# Designing a minibinder for a Chloroflexota single-stranded DNA-binding protein

The target is a single-stranded DNA-binding protein from Chloroflexota, possibly one domain of it.

Target sequence: MASLNKIMLIGNLGQDPELRYTPEGNPVANFSIAVTYRRRVNEEMQDETEWFNVSCFNRTAENVNQYLTKGQKVYVEGRFQSREYVGQDGNQRKSFEVVANDVKFLNTKSEAESMGSKSPTNTEETQSDNSQNQKDTGKEEDLPW

Starting binder: SIEEIENVMFEIEFAEEDIRVVENAPENVNLTEADKRRILRHMYAHLMRLMRELRRLIIEYLNQ

Predicted structure:
């Protein structure tokens, strides 16, 4: 690499992760996180939210898909890039992309279960679905990074 | 300016809350004590940079 590129973020997931696989069979998980801060601009207090699209691979992707759900707080460390695209309104937009080297879960499993990763009232149903089928989704062309 | 000072104070508050979140997060297979120490070291370095920035802005404001 010609330069240093490292970003470290703490934020909350915007939606459940999506797990996909490369043509070679390697898992990829995608999710967004919201990073919120407060700022005074021209005498008005503003809460500002920055959205980052996170991609992770291999064991990290499997762990993220298994344990994280919408609203969970995470630590993300990786490489940053911005991407430009044309929005639905025809205007040029930016997305903030992170290729994560590391994702750490800052909520307990109990908190994750209460936030929507579980079926009503019990603890193991999501685990039984995790055993096999993820490889069949197979293609990377739909990834936003 | 006063606005800049206030905004850095907000950043410090958020940094302190995030530190508490990491300190209080239970260990799991994904988050070891070594992971917490590494992450907290970065977070305290960031907090120290914010504190120095706050001091600089206060000194600048008092000298105007």
């Amino acid at each position: 690499m010609a330069s240093l590129n490292k970003i470290m973020l703490i934020g909350n997931l915007g939606q459940d992760p999506e797990l996909r696989y490369t043509p070679e069979g390697n898992p990829v998980a995608n999710f967004s996180i919201a990073v919120t801060y407060r700022r005074r601009v021209n005498e008005e207090m503003q809460d500002e939210t920055e959205w980052f699209n996170v991609s992770c691979f291999n064991r990290t992707a499997e762990n993220v898909n298994q344990y994280l759900t919408k609203g969970q707080k995470v630590y993300v460390e990786g490489r940053f890039q911005s991407r430009e695209y044309v929005g639905q309104d025809g205007n040029q937009r930016k997305s903030f992309e992170v290729v994560a080297n590391d994702v750490k879960f800052l909520n307990t499993k109990s908190e994750a279960e209460s936030m929507g990763s579980k079926s009503p009232t019990n603890t193991e149903e999501t685990q039984s679905d995790n055993s096999q089928n993820q490889k069949d989704t197979g293609k990377e062309e739909d990834l936003p990074w | 300016s006063i606005e800049e000072i206030e905004n850095v104070m907000f950043e410090i508050e958020f940094a302190e809350e995030d530190i508490r979140v990491v300190e209080n997060a239970p260990e799991n297979v994904n988050l070891t004590e070594a992971d917490k120490r590494r992450i907290l070291r970065h977070m305290y370095a960031h907090l120290m940079r914010l504190m120095r920035e706050l001091r600089r802005l206060i000194i600048e404001y008092l000298n105007q």

Nothing here was measured: every structure and outcome comes from computational prediction.

## Variant 1: E3D/E6Y

What does E3D/E6Y do near the start of the binder's first helix?

Prediction: The pair is expected to help, and this variant becomes the template. Binder D3 keeps the hydrogen bond to the backbone of target N42, adding packing and a salt bridge with target R40. Y6 still lies against R40 but gives up the salt bridge E6 made, while binder F10 gains contact with target R39. Neither change can be credited alone.

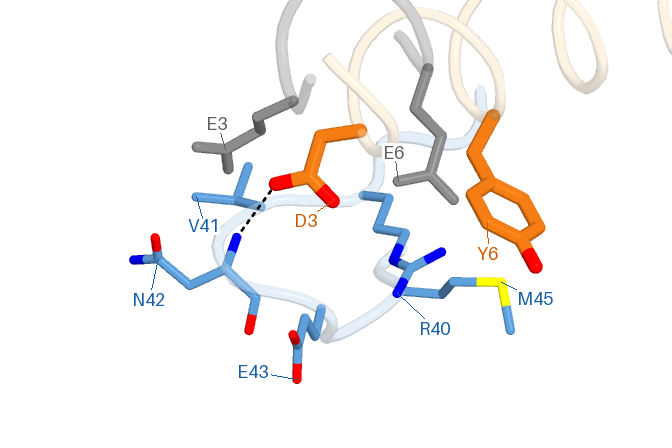
E3D/E6Y beside target R40 and N42, with old side chains gray, new ones orange and target residues blue. Throughout, dashed lines are the polar contacts of just the one model drawn; the discussion ignores those that don't recur across predictions.

## Variant 2: N7E

How does N7E fare, slightly further along that helix?

Prediction: It is predicted to bind more weakly. Binder N7 rests on target R39 and R40 and hydrogen-bonds to the R40 backbone, whereas glutamate only grazes R39. Binder D3 and F10 also lose contacts. An amide can donate a hydrogen bond and a carboxylate cannot, which may matter more than attraction to nearby arginines.

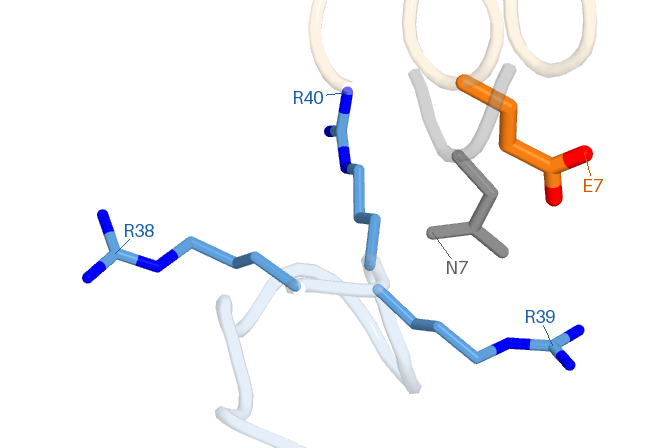
N7E with target R38, R39 and R40.

## Variant 3: A25Q

What happens with A25Q, in the loop between the binder's helices?

Prediction: Binding is expected to stay about the same, so the template stands. Glutamine retains contact with target L106 and reaches N107, hydrogen-bonding to its backbone. Losses by binder V21 and P26 may offset this gain.

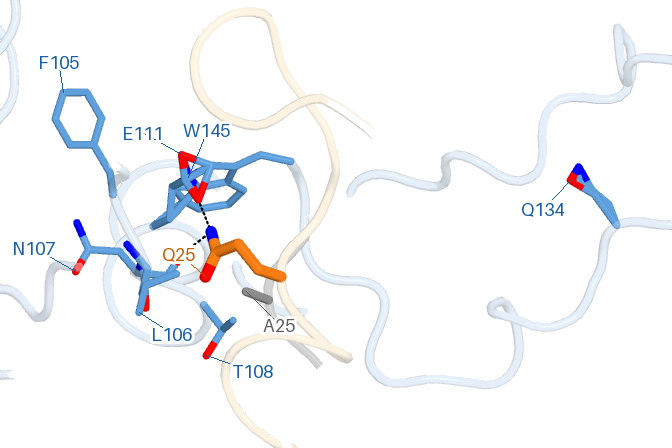
A25Q with target L106, N107 and T108.

## Variant 4: N30D

Later in the loop, what does N30D bring?

Prediction: This change is expected to hurt. Binder N30 lies against target K104 and F105. Aspartate keeps a backbone hydrogen bond to K104 and finds another with target N63, but the packing disappears and the binder shifts. A neutral amide seems to suit this strand better than a charge.

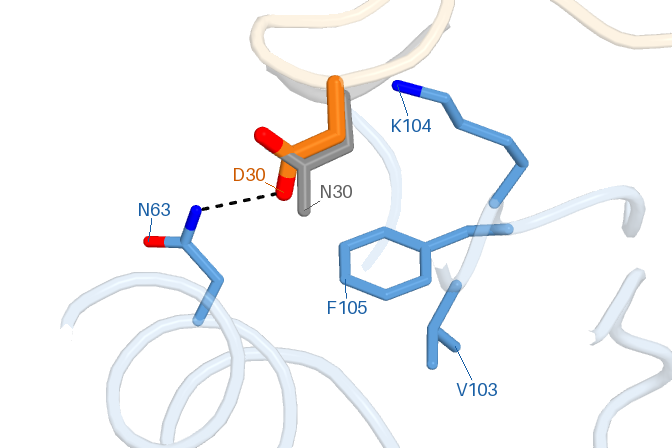
N30D with target N63, K104 and F105, the old binder overlaid on the new pose.

## Variant 5: E17Q

What follows when E17Q removes a charge from the first helix?

Prediction: No real difference is expected, and the change is not kept. Neither side chain touches the target consistently, and the loss of contact between binder P26 and target N107 has little apparent cost.

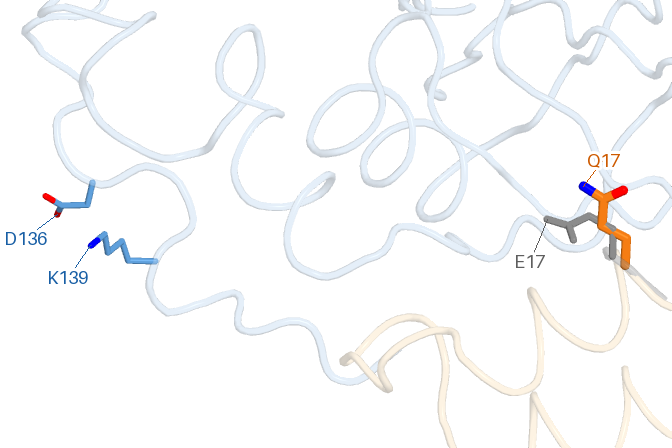
E17Q with target D136 and K139.

## Variant 6: A25E/R38A

How does A25E/R38A, spanning the loop and second helix, compare with the template?

Prediction: The variant is predicted to bind more weakly. Binder E25 adds hydrogen bonds to the backbone of target N107 and T108, but removing binder R38 erases salt bridges with target E77 and D102, and the pose moves. Those lost bridges are a plausible cause, although neither change is tested separately.

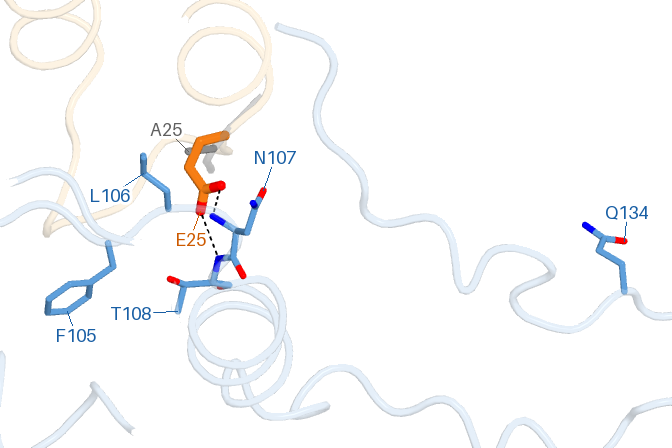
A25E with target L106, N107 and T108.

## Variant 7: A15L

What comes of A15L, a larger side chain midway along the first helix?

Prediction: Tighter binding is predicted, and A15L joins the template. Neither alanine nor leucine makes a lasting target contact, so direct packing cannot explain it. Binder D18 gains a salt bridge with target K73, perhaps because leucine subtly alters how the helix sits.

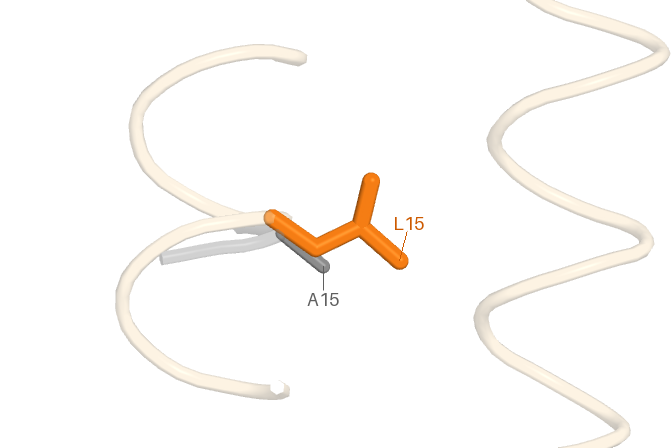
A15L, with no target residue near enough to be drawn.

## Variant 8: F10D

What if F10D exchanges a first-helix ring for an acid?

Prediction: It is expected to hurt badly. Binder F10 spreads across target R38, R39 and M45, while aspartate merely brushes R40. Binder D3 also loses its packing and salt bridge with R40. The ring probably supplies a broad surface for methionine and the long arginine side chains.

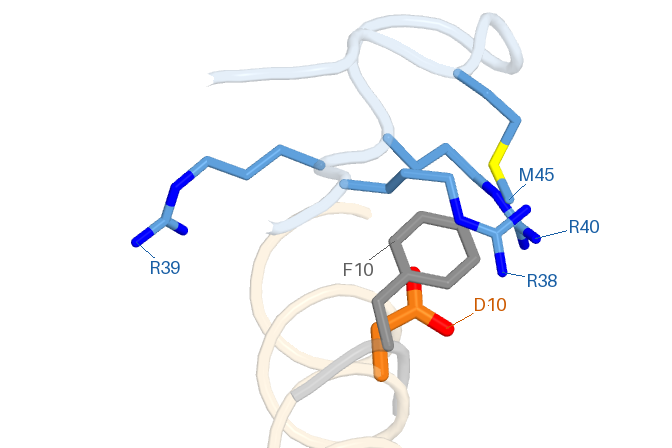
F10D with target R38, R39, R40 and M45.

## Variant 9: D35L

In the second helix, what is the effect of D35L?

Prediction: Much weaker binding is predicted. Binder D35 lies against target K104 and forms a salt bridge that leucine cannot make. The variant has no reliably placed complex, so its contacts cannot be read, but the result suggests that this charge pair anchors the binder.

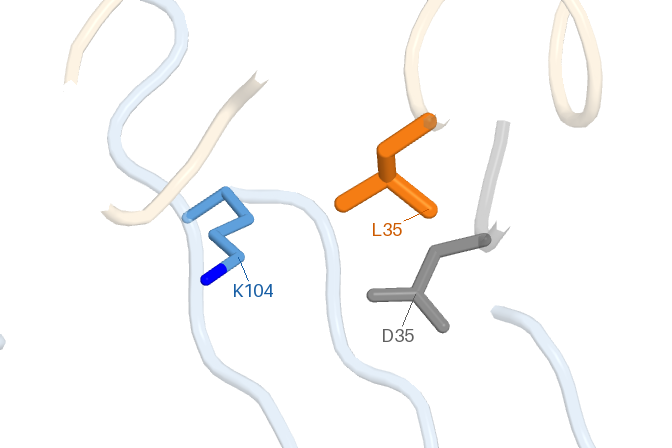
D35L with target K104.

## Variant 10: M43I

Further along that helix, how does M43I do?

Prediction: It is expected neither to help nor to hurt, and methionine stays. Binder M43 packs against target I10, which the shorter, branched isoleucine scarcely reaches. The bridge from binder D18 to target K73 also goes, suggesting that it alone does not explain the gain from A15L.

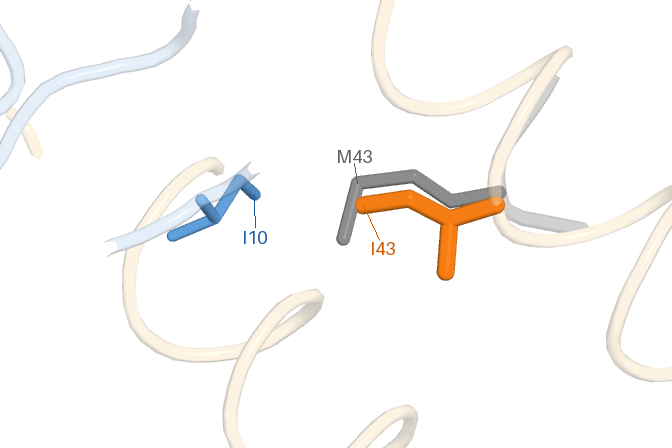
M43I with target I10.

## Variant 11: V21A/P26V

What does V21A/P26V do where the first helix gives way to the loop?

Prediction: The variant is predicted to bind about as well as the template, which is retained. Binder A21 nearly loses the contact valine had with target K73. Binder V26, with a backbone NH that proline lacks, forms a backbone hydrogen bond with target N107 and meets K109 and A112. The pose shifts, and gains and losses may cancel.

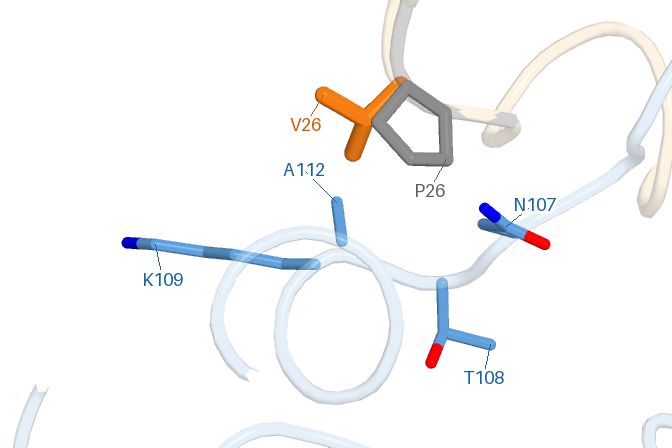
P26V with target N107, K109 and A112, the old binder overlaid on the new pose.

## Variant 12: F14W

What happens when F14W enlarges a ring on the first helix?

Prediction: The change is expected to hurt. Binder F14 contacts target T36, Y37 and R38, but tryptophan keeps only the first two, and binder D18 loses its bridge to target K73. The bulkier ring apparently fits this patch less well.

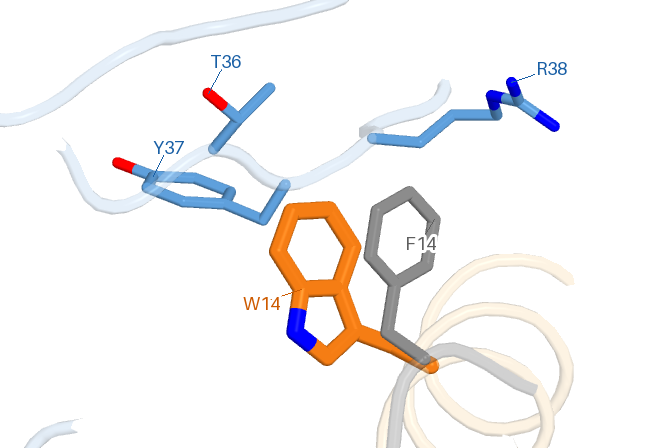
F14W with target T36, Y37 and R38.

## Variant 13: L31V

How does L31V, a shorter side chain in the loop, fare?

Prediction: Little change in binding is expected, and leucine remains. Binder L31 touches target K104 and L106, while valine reaches only K104. Binder D35 also comes close to the like-charged target D102, but both differences seem tolerable.

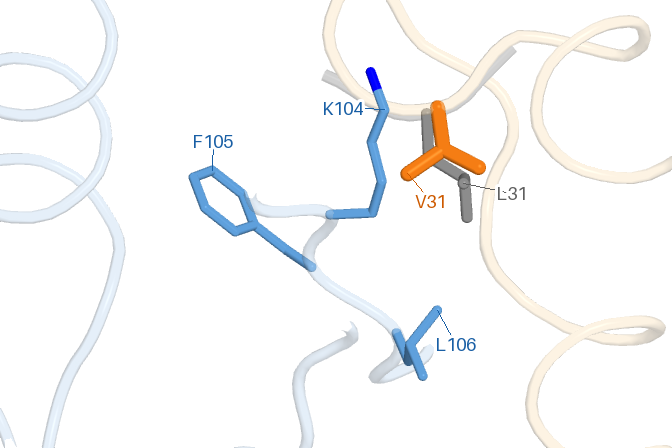
L31V with target K104 and L106.

## Variant 14: F10E

What does F10E give, with a longer acid than aspartate?

Prediction: This variant is predicted to bind far more weakly than the template. Glutamate keeps contact with target R38 and M45 and even forms a salt bridge with R38, though it loses R39. Taken with F10D, this suggests that complementary charge cannot replace the ring's broad nonpolar face.

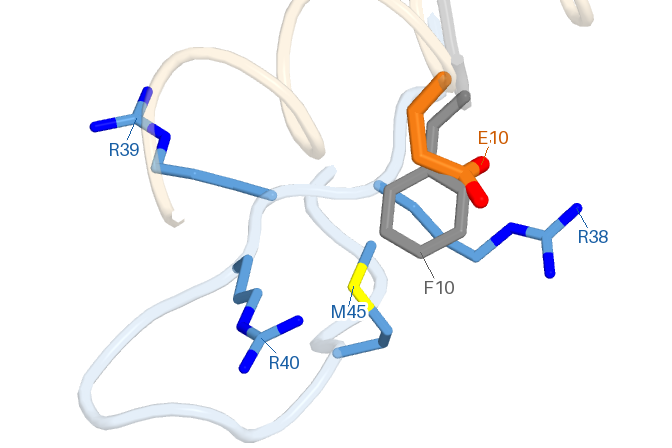
F10E with target R38, R39 and M45.

## Variant 15: F14V

What results when F14V makes this first-helix side chain smaller?

Prediction: Weaker binding is expected. Valine makes only glancing contact with target T36 and misses Y37 and R38. Both larger and smaller replacements lose R38, so the shape of phenylalanine probably matters.

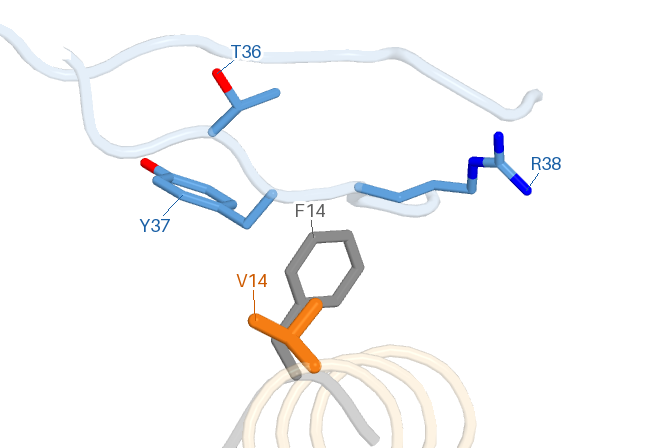
F14V with target T36, Y37 and R38.

## Variant 16: N28G

What is the effect of N28G, which removes a loop side chain?

Prediction: It is expected to help, and N28G enters the template. Binder N28 hardly touches target F105, and glycine only skims target P144 and W145. The gains come from its neighbours: binder P26 packs against W145, and binder V29 forms a backbone hydrogen bond with P144. Glycine may give the loop the room or flexibility to meet the target's tail.

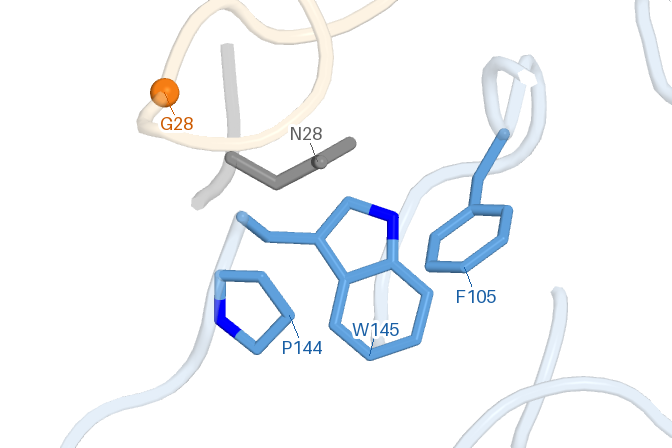
N28G with target F105, P144 and W145.

## Variant 17: P26E

How does P26E behave in this loop?

Prediction: Binding is predicted to be essentially unchanged, and proline stays. Binder P26 rests on target N107, T108 and W145. Glutamate instead makes a backbone hydrogen bond with N107 and contacts K109 and A112, while binder V29 loses its bond to target P144. The two arrangements appear comparable.

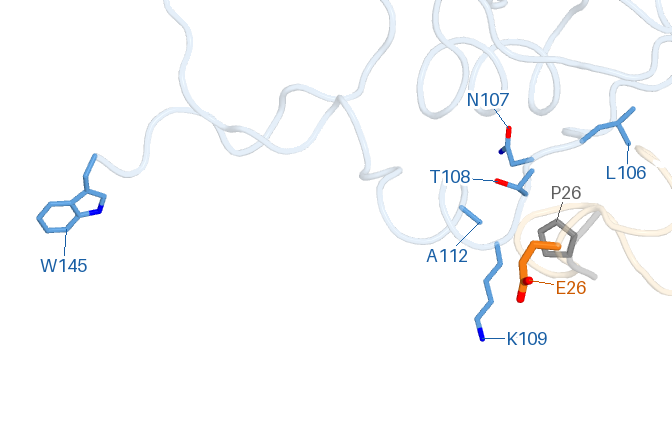
P26E with target N107, K109, A112 and W145.

## What this target wants from a binder

The best design carries E3D/E6Y/A15L/N28G. It is predicted to bind much more tightly than the starting binder, with a confidently modelled interface.

Final binder: SIDEIYNVMFEIEFLEEDIRVVENAPEGVNLTEADKRRILRHMYAHLMRLMRELRRLIIEYLNQ

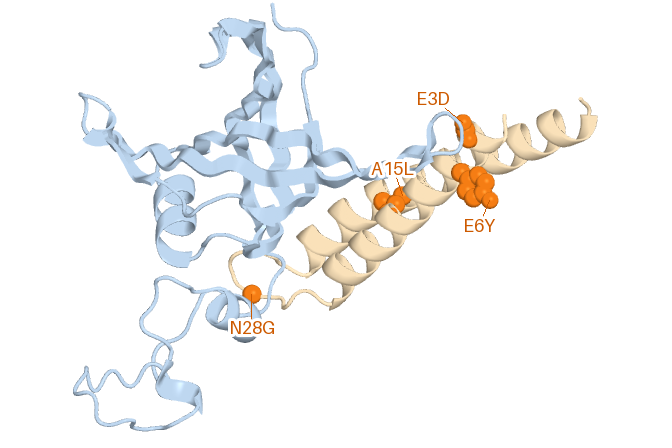
The final complex, with the target pale blue, the binder pale orange and side chains that differ from the start as orange spheres.

The predictions favor phenylalanine at binder positions 10 and 14, covering target T36, R38, R39 and M45, and an acid at binder position 35 to pair with target K104. They also favor neutral amides at binder N7 and N30, which in the final model hydrogen-bond to the target backbone at R40 and at V103 and F105, respectively. Binder R38, bridging target E77 and D102, is probably worth keeping.

Binder D3 and Y6 are favored as a pair beside target R40, while L15 and G28 seem to act indirectly. Binder positions 17, 21, 25, 26, 31 and 43 tolerate at least one alternative. The predictions argue against acids at 7, 10 and 30, tryptophan or valine at 14, and leucine at 35. Even beside the target's arginines and lysines, an added negative charge is a poor trade when it costs packing or a backbone hydrogen bond.